A nanobody against an SgcJ/EcaC family oxidoreductase

The target is an SgcJ/EcaC family oxidoreductase from Actinomycetes, possibly just one domain of it: MVGLFERQAATWNAGDAAGYAACFTLDAEYVTWVGTRYRGRADIERSHAALFRRFLRGTTMRWEIISVRTLAGGTAVVLTRGDVAKPRPRRLTRVQTYVVVDSPEGLQVASFHNTRRRPLIESLSFRAAPQTRPAG

The binder is a nanobody, which starts out as: QVQLAETGGGLVQPGGARTLSCAASESISSLSGVGWYRQAPGKPRELVAEIFRSGMIFYGDSLKGRFTISRDNAANTVNLQMNNLAPEDTALYYCNALQKKRKTHKPYWGQGTQVTVSS

Here is the predicted structure of the unmutated complex.
Amino acid sequence: MVGLFERQAATWNAGDAAGYAACFTLDAEYVTWVGTRYRGRADIERSHAALFRRFLRGTTMRWEIISVRTLAGGTAVVLTRGDVAKPRPRRLTRVQTYVVVDSPEGLQVASFHNTRRRPLIESLSFRAAPQTRPAG
Amino acid sequence: QVQLAETGGGLVQPGGARTLSCAASESISSLSGVGWYRQAPGKPRELVAEIFRSGMIFYGDSLKGRFTISRDNAANTVNLQMNNLAPEDTALYYCNALQKKRKTHKPYWGQGTQVTVSS
Repeated sequence: MVGLFERQAATWNAGDAAGYAACFTLDAEYVTWVGTRYRGRADIERSHAALFRRFLRGTTMRWEIISVRTLAGGTAVVLTRGDVAKPRPRRLTRVQTYVVVDSPEGLQVASFHNTRRRPLIESLSFRAAPQTRPAG
Repeated sequence: QVQLAETGGGLVQPGGARTLSCAASESISSLSGVGWYRQAPGKPRELVAEIFRSGMIFYGDSLKGRFTISRDNAANTVNLQMNNLAPEDTALYYCNALQKKRKTHKPYWGQGTQVTVSS
């Protein structure tokens, strides 16, 4: 599990779009924090090759595992905090869901969904409706 | 904070077998997952096998049927049984553990144990 996230970060940090896309299954679903959907490894590779040449050049990735929930059939749902920035993230402003599968190529991401945290809105919402605070 | 100690490495003849053990400073039943990784010279570190608290096991892509991961709660170890070893299995083998913290899971690495399959 940890090795998959290390490989993902290493390929991102190197600007290696093919290596980054190889962390995903051939038919992976990929949703960015702005809601852009890429379908399949080829689309993930093409889009990130363009981004690494321009907007993501010199960025590095950080990640933390929030939880790992194992499912039947060699599948896990992994929640993470993460971010990318130049030279590196000081804060992890994203919460992410990974569906990880055990495949013949090793562990790969079948689905990725990125969400931007809004902690001020969250705090105000909890003050106004305390029953909405997570249990644990 | 979780200390991991790998043992069982050394020189092995081709076709041989070996068991690696990972001892933890915490109860292994309290860890979210414990896995074995390996790194050959000039290659990236790769997953060999990982066992989660649920009992679910994930294996690396090239290791089918030759390697088996298991927990030994009495010894407080996670063991990797390696059979039919070949020169391509020569690597530094690392134990990794995930410990649940209040907000996240934190990874910990051992120092590694060398397995060398000599010709």

Residues are numbered sequentially along each chain, without an antibody numbering scheme. All the structures and outcomes here are model predictions, and none comes from an experiment.

The site takes in the target's N-terminal Met1, the helix carrying Val2, Gly3 and Glu6, a strand from Glu64 through Thr70, and patches around Thr75 and Leu107. The nanobody's framework meets the helix, CDR2 reaches from Met1 across Thr70 to Leu107, and CDR3 lies beside the strand. We compare each trial with the baseline, the best design so far.

We begin in CDR2 with E50Y. The binder's Glu50 rests against the target's Met1 and hydrogen bonds to its backbone. The substitution is computed to be strongly unfavorable, and no reliable binding arrangement emerges. A bulky, uncharged ring probably cannot replace a carboxylate at the tip of the target chain.

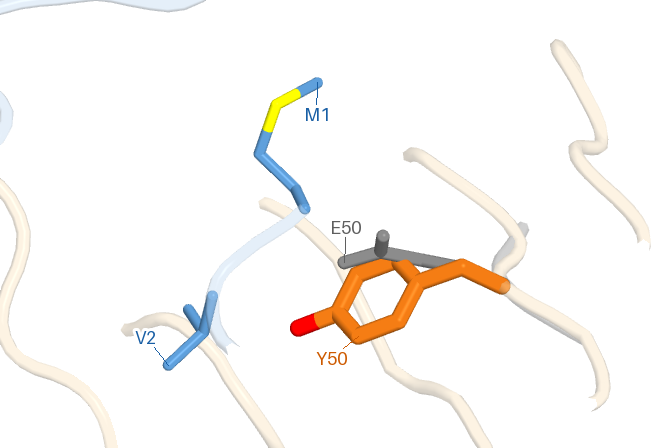
E50Y beside the target's Met1 and Val2, with the old side chain in gray, the new one in orange and target residues in blue. Each close-up shows one of several predicted models, with close polar atoms joined by dashes; the discussion ignores those that don't recur across predictions.

Nearby, Phe52 lies against the target's Met1, Val68 and Thr70, and we try F52L. This is computed to be highly unfavorable. Leucine keeps only Thr70, and neighboring CDR2 contacts shift. Being hydrophobic is apparently not enough to cover this patch.

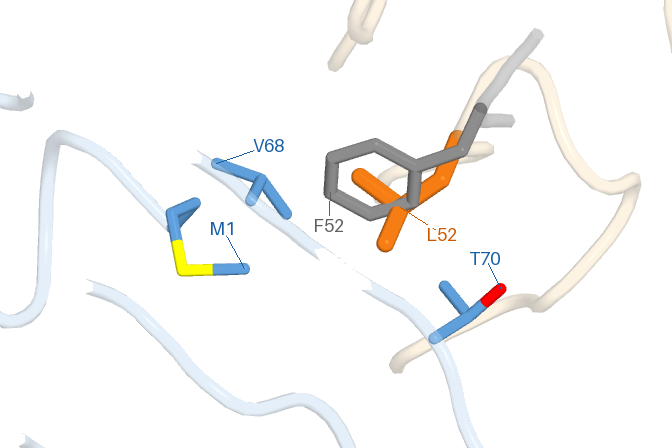
F52L with the target's Met1, Val68 and Thr70.

L98I takes us to CDR3, where Leu98 touches the target's Val2. The computed effect is unfavorable. Isoleucine still touches Val2, so the contacts do not explain the decline, though branching closer to the backbone may fit less well.

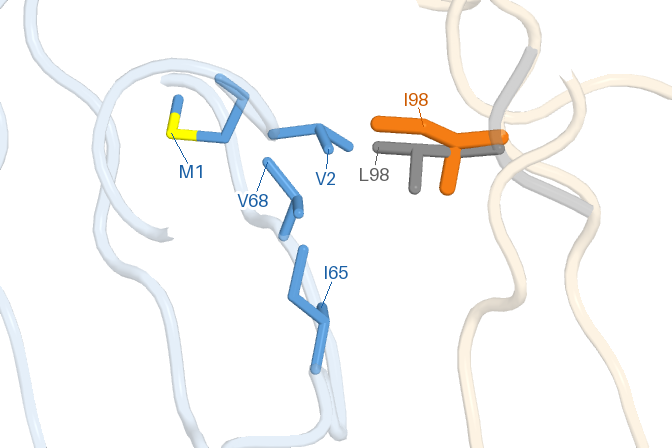
L98I with the target's Met1, Val2, Ile65 and Val68.

F52N returns to the ring that spans the target's Met1, Val68 and Thr70. It is computed to be very unfavorable, leaving the complex without a dependable model. A short, polar amide is presumably a poor cover for this largely nonpolar surface.

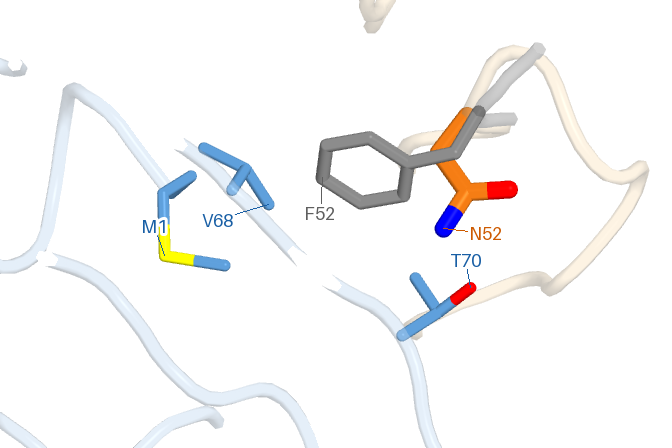
F52N with the target's Met1, Val68 and Thr70.

With L98P we again replace the leucine against the target's Val2. The result is computed to be strongly unfavorable, and the nanobody cannot be placed with confidence. Proline has less reach and constrains the backbone, which may distort the base of CDR3.

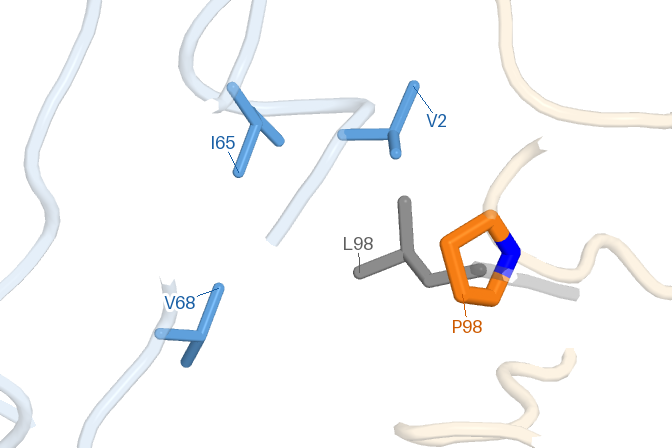
L98P laid onto the baseline's pose, with the target's Val2, Ile65 and Val68.

Further along CDR3, Lys103 only grazes the target's Ile66. Here K103T is computed to be neutral. Threonine just brushes Ile66 and Arg81, suggesting that the lysine contributes little.

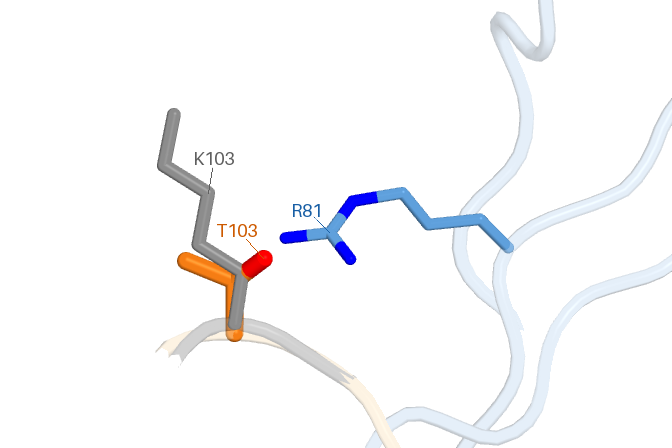
K103T with the target's Arg81.

Next is P107R, at a CDR3 proline that sits against the target's Val2. This is computed to be markedly unfavorable, with no trustworthy pose. A long, charged side chain probably suits valine poorly, and the loop may also miss proline's rigidity.

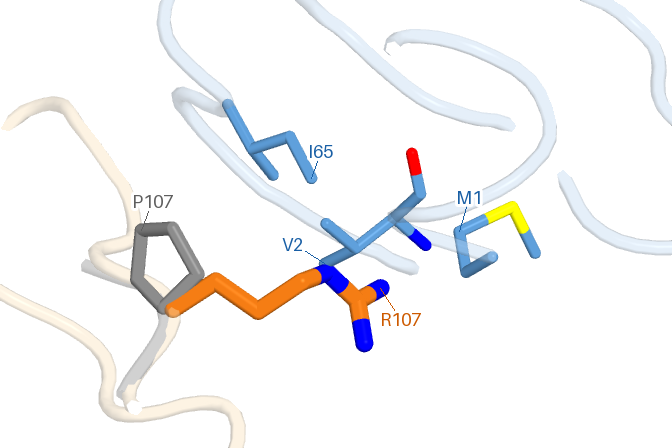
P107R laid onto the baseline's pose, with the target's Met1, Val2 and Ile65.

The binder's His105 pairs backbone to backbone with the target's Ile65, touches Ile65 and Ser67, and hydrogen bonds to the backbone of Ile66. For H105Y, the computed effect is neutral. Tyrosine keeps the pairing and adds packing with Ile66 and Val68, but gives up the bond to Ile66. The gains and losses may cancel.

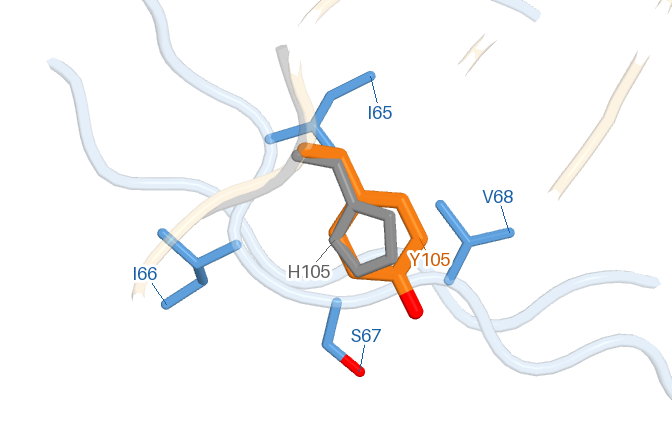
H105Y with the target's Ile65, Ile66, Ser67 and Val68.

F52Y adds a hydroxyl to the ring over the target's Met1, Val68 and Thr70. It is computed to make little difference. Tyrosine holds Val68 and Thr70 while losing Met1, so an aromatic ring reaching Val68 seems to be what counts.

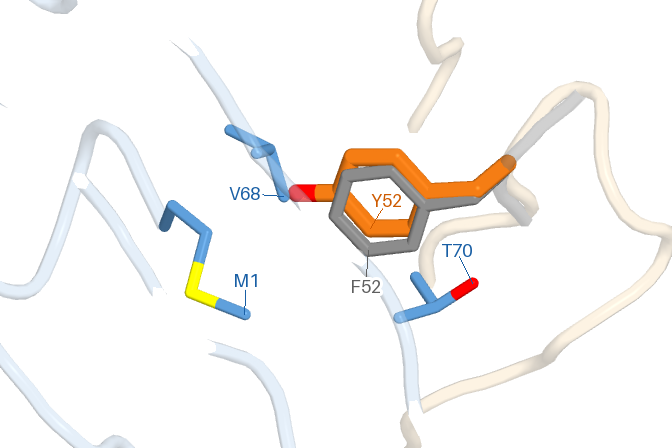
F52Y with the target's Met1, Val68 and Thr70.

Also in CDR2, Phe58 covers the target's Gly74, Thr75, Ala76 and Leu107. We try F58V, and it is computed to be neutral. Valine retains Leu107 and touches Asp102, while the binder's Met56 picks up Gly74. This ring appears dispensable, perhaps because a neighbor partly compensates.

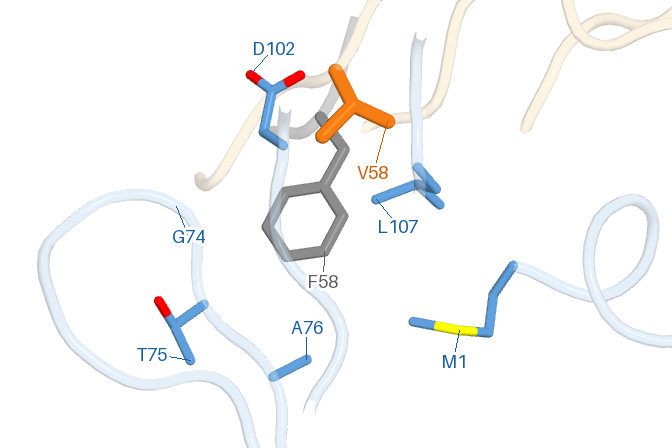
F58V with the target's Met1, Gly74, Thr75, Ala76, Asp102 and Leu107.

In CDR3, T104Y replaces a threonine resting on the target's Glu64. The substitution is computed to be favorable and becomes the baseline. Tyrosine also rests on Glu64. Elsewhere, the backbone of the binder's Lys103 now hydrogen bonds to the target's Arg81, and its framework residues Asp61 and Trp109 meet the target's Pro104 and Glu6, respectively. A larger side chain may seat the loop better along the strand.

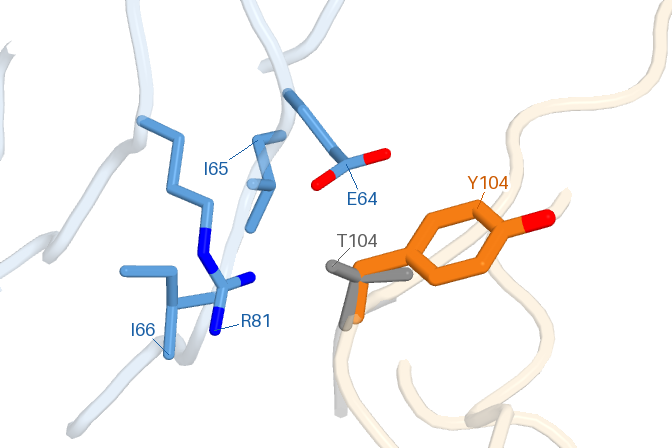
T104Y with the target's Glu64, Ile65, Ile66 and Arg81.

K103R changes the lysine whose backbone now bonds to the target's Arg81. It is computed to be favorable, so we carry it forward with Tyr104. The bond remains, and the new arginine brings its positive charge close to that of Arg81. The contacts do not explain the gain, although arginines can stack despite their like charges.

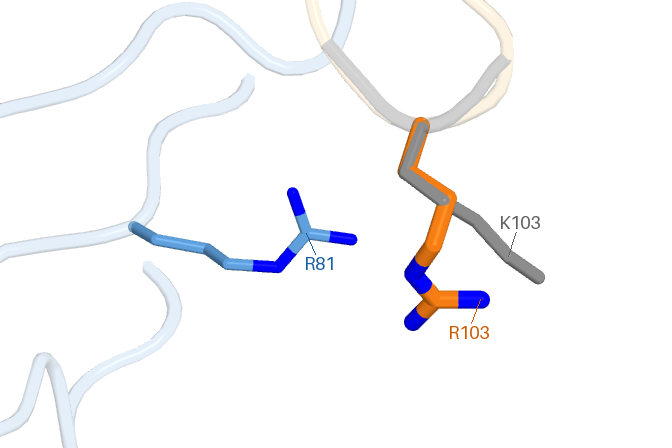
K103R with the target's Arg81.

On this baseline we try F52Q, where phenylalanine still touches the target's Met1, Val68 and Thr70. The computed outcome is strongly unfavorable. Glutamine reaches only Thr70, and the backbone of the binder's Tyr59 loses its hydrogen bond to the target's Asp102. A flexible amide seems no replacement for a flat ring.

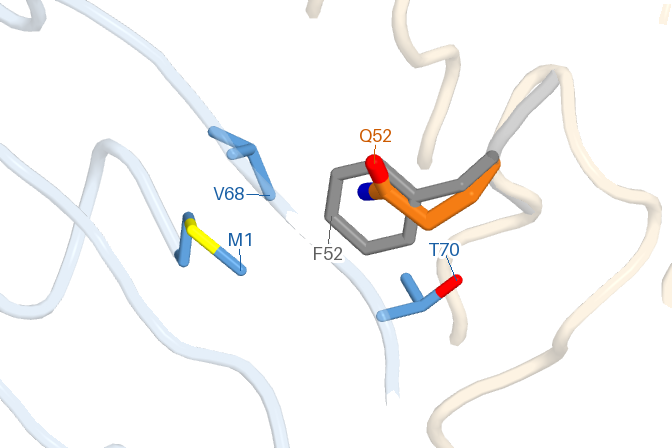
F52Q with the target's Met1, Val68 and Thr70.

E50I replaces the glutamate that contacts the target's Met1 and bonds to its backbone. It is computed to be highly unfavorable, and no convincing complex results. Isoleucine and tyrosine differ greatly in shape, so the likely common problem is the missing carboxylate.

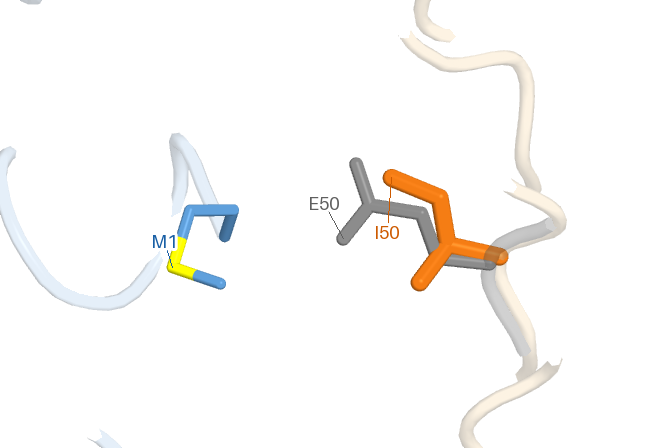
E50I laid onto the baseline's pose, with the target's Met1.

In the current baseline, His105 pairs with and touches the target's Ile65, and bonds to the backbone of Ile66. H105L is computed to be favorable and joins the baseline. Leucine keeps the pairing and lies against Ile65 and Ser67, although the binder's Asn96 and Pro107 let go of the target's Val2, and its Leu98 leaves Ile65. An aliphatic side chain may suit this strand better than a ring, but the contacts alone do not show why.

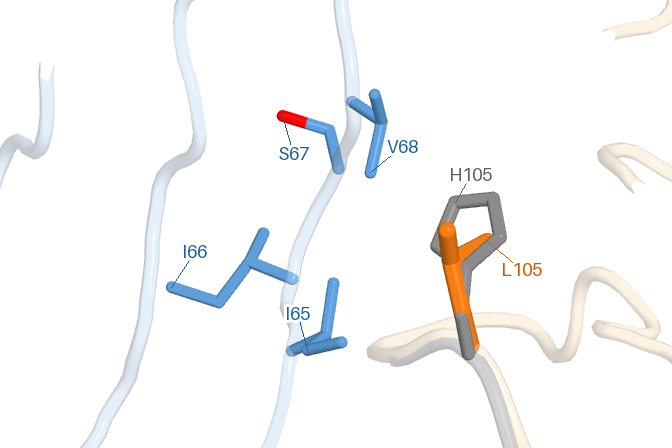
H105L with the target's Ile65, Ile66, Ser67 and Val68.

Y104I swaps out the tyrosine on the target's Glu64. The effect is computed to be neutral, so tyrosine stays. Isoleucine keeps that contact, while the binder's Arg103 loses its bond to the target's Arg81 and Pro107 regains Val2. Neither the ring nor that bond seems essential, and the advantage over threonine may lie in added nonpolar surface.

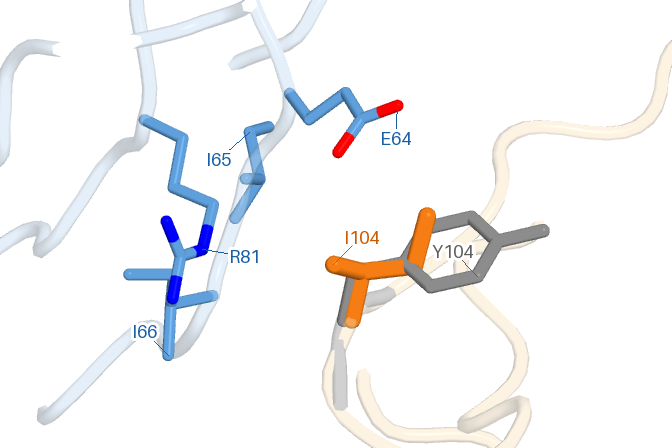
Y104I with the target's Glu64, Ile65, Ile66 and Arg81.

L105I alters the leucine that pairs with the target's Ile65 and touches Ile65 and Ser67. It is computed to leave things about even, and we keep leucine. Isoleucine preserves these contacts and adds Ile66. The binder's Lys100 gains a bond to the backbone of Ile66, while Leu98 loses Val2. Either aliphatic shape appears to fit.

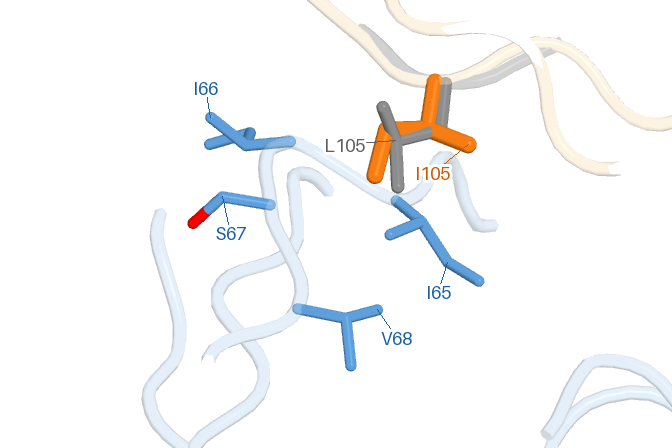
L105I with the target's Ile65, Ile66, Ser67 and Val68.

The best design therefore carries K103R, T104Y and H105L. It is computed to be far more favorable than the start, with a confidently modelled interface: QVQLAETGGGLVQPGGARTLSCAASESISSLSGVGWYRQAPGKPRELVAEIFRSGMIFYGDSLKGRFTISRDNAANTVNLQMNNLAPEDTALYYCNALQKKRRYLKPYWGQGTQVTVSS

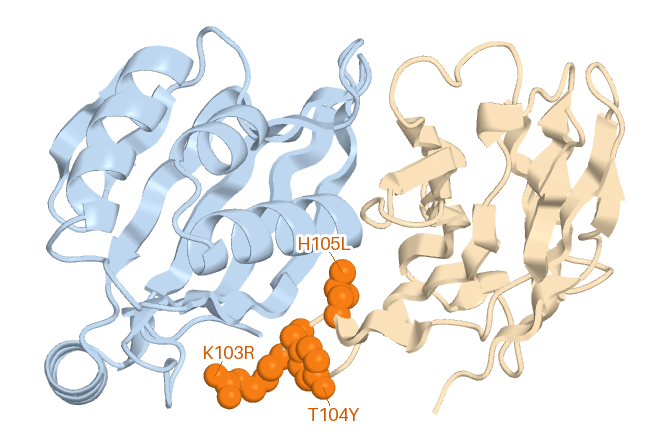
The whole final complex, with the target in pale blue, the binder in pale orange and the side chains that differ from the start as orange spheres.

So what does this target want from a binder? Around its N-terminus, the predictions favor glutamate at binder position 50 for the backbone of Met1, with leucine at 98 and proline at 107 near Val2. Over the target's Val68 and Thr70, they favor an aromatic ring at 52, either phenylalanine or tyrosine. The binder's Tyr37 bonds to the target's N-terminal backbone and its Arg45 forms a salt bridge with Glu6, though neither is varied here.

Along the strand, the predictions favor arginine at binder position 103, tyrosine or isoleucine at 104, and leucine or isoleucine at 105, whose backbone pairs with the target's Ile65. Position 58 tolerates a smaller hydrophobic side chain. They argue against losing the carboxylate at 50 or the ring at 52, against isoleucine and especially proline at 98, and against arginine at 107.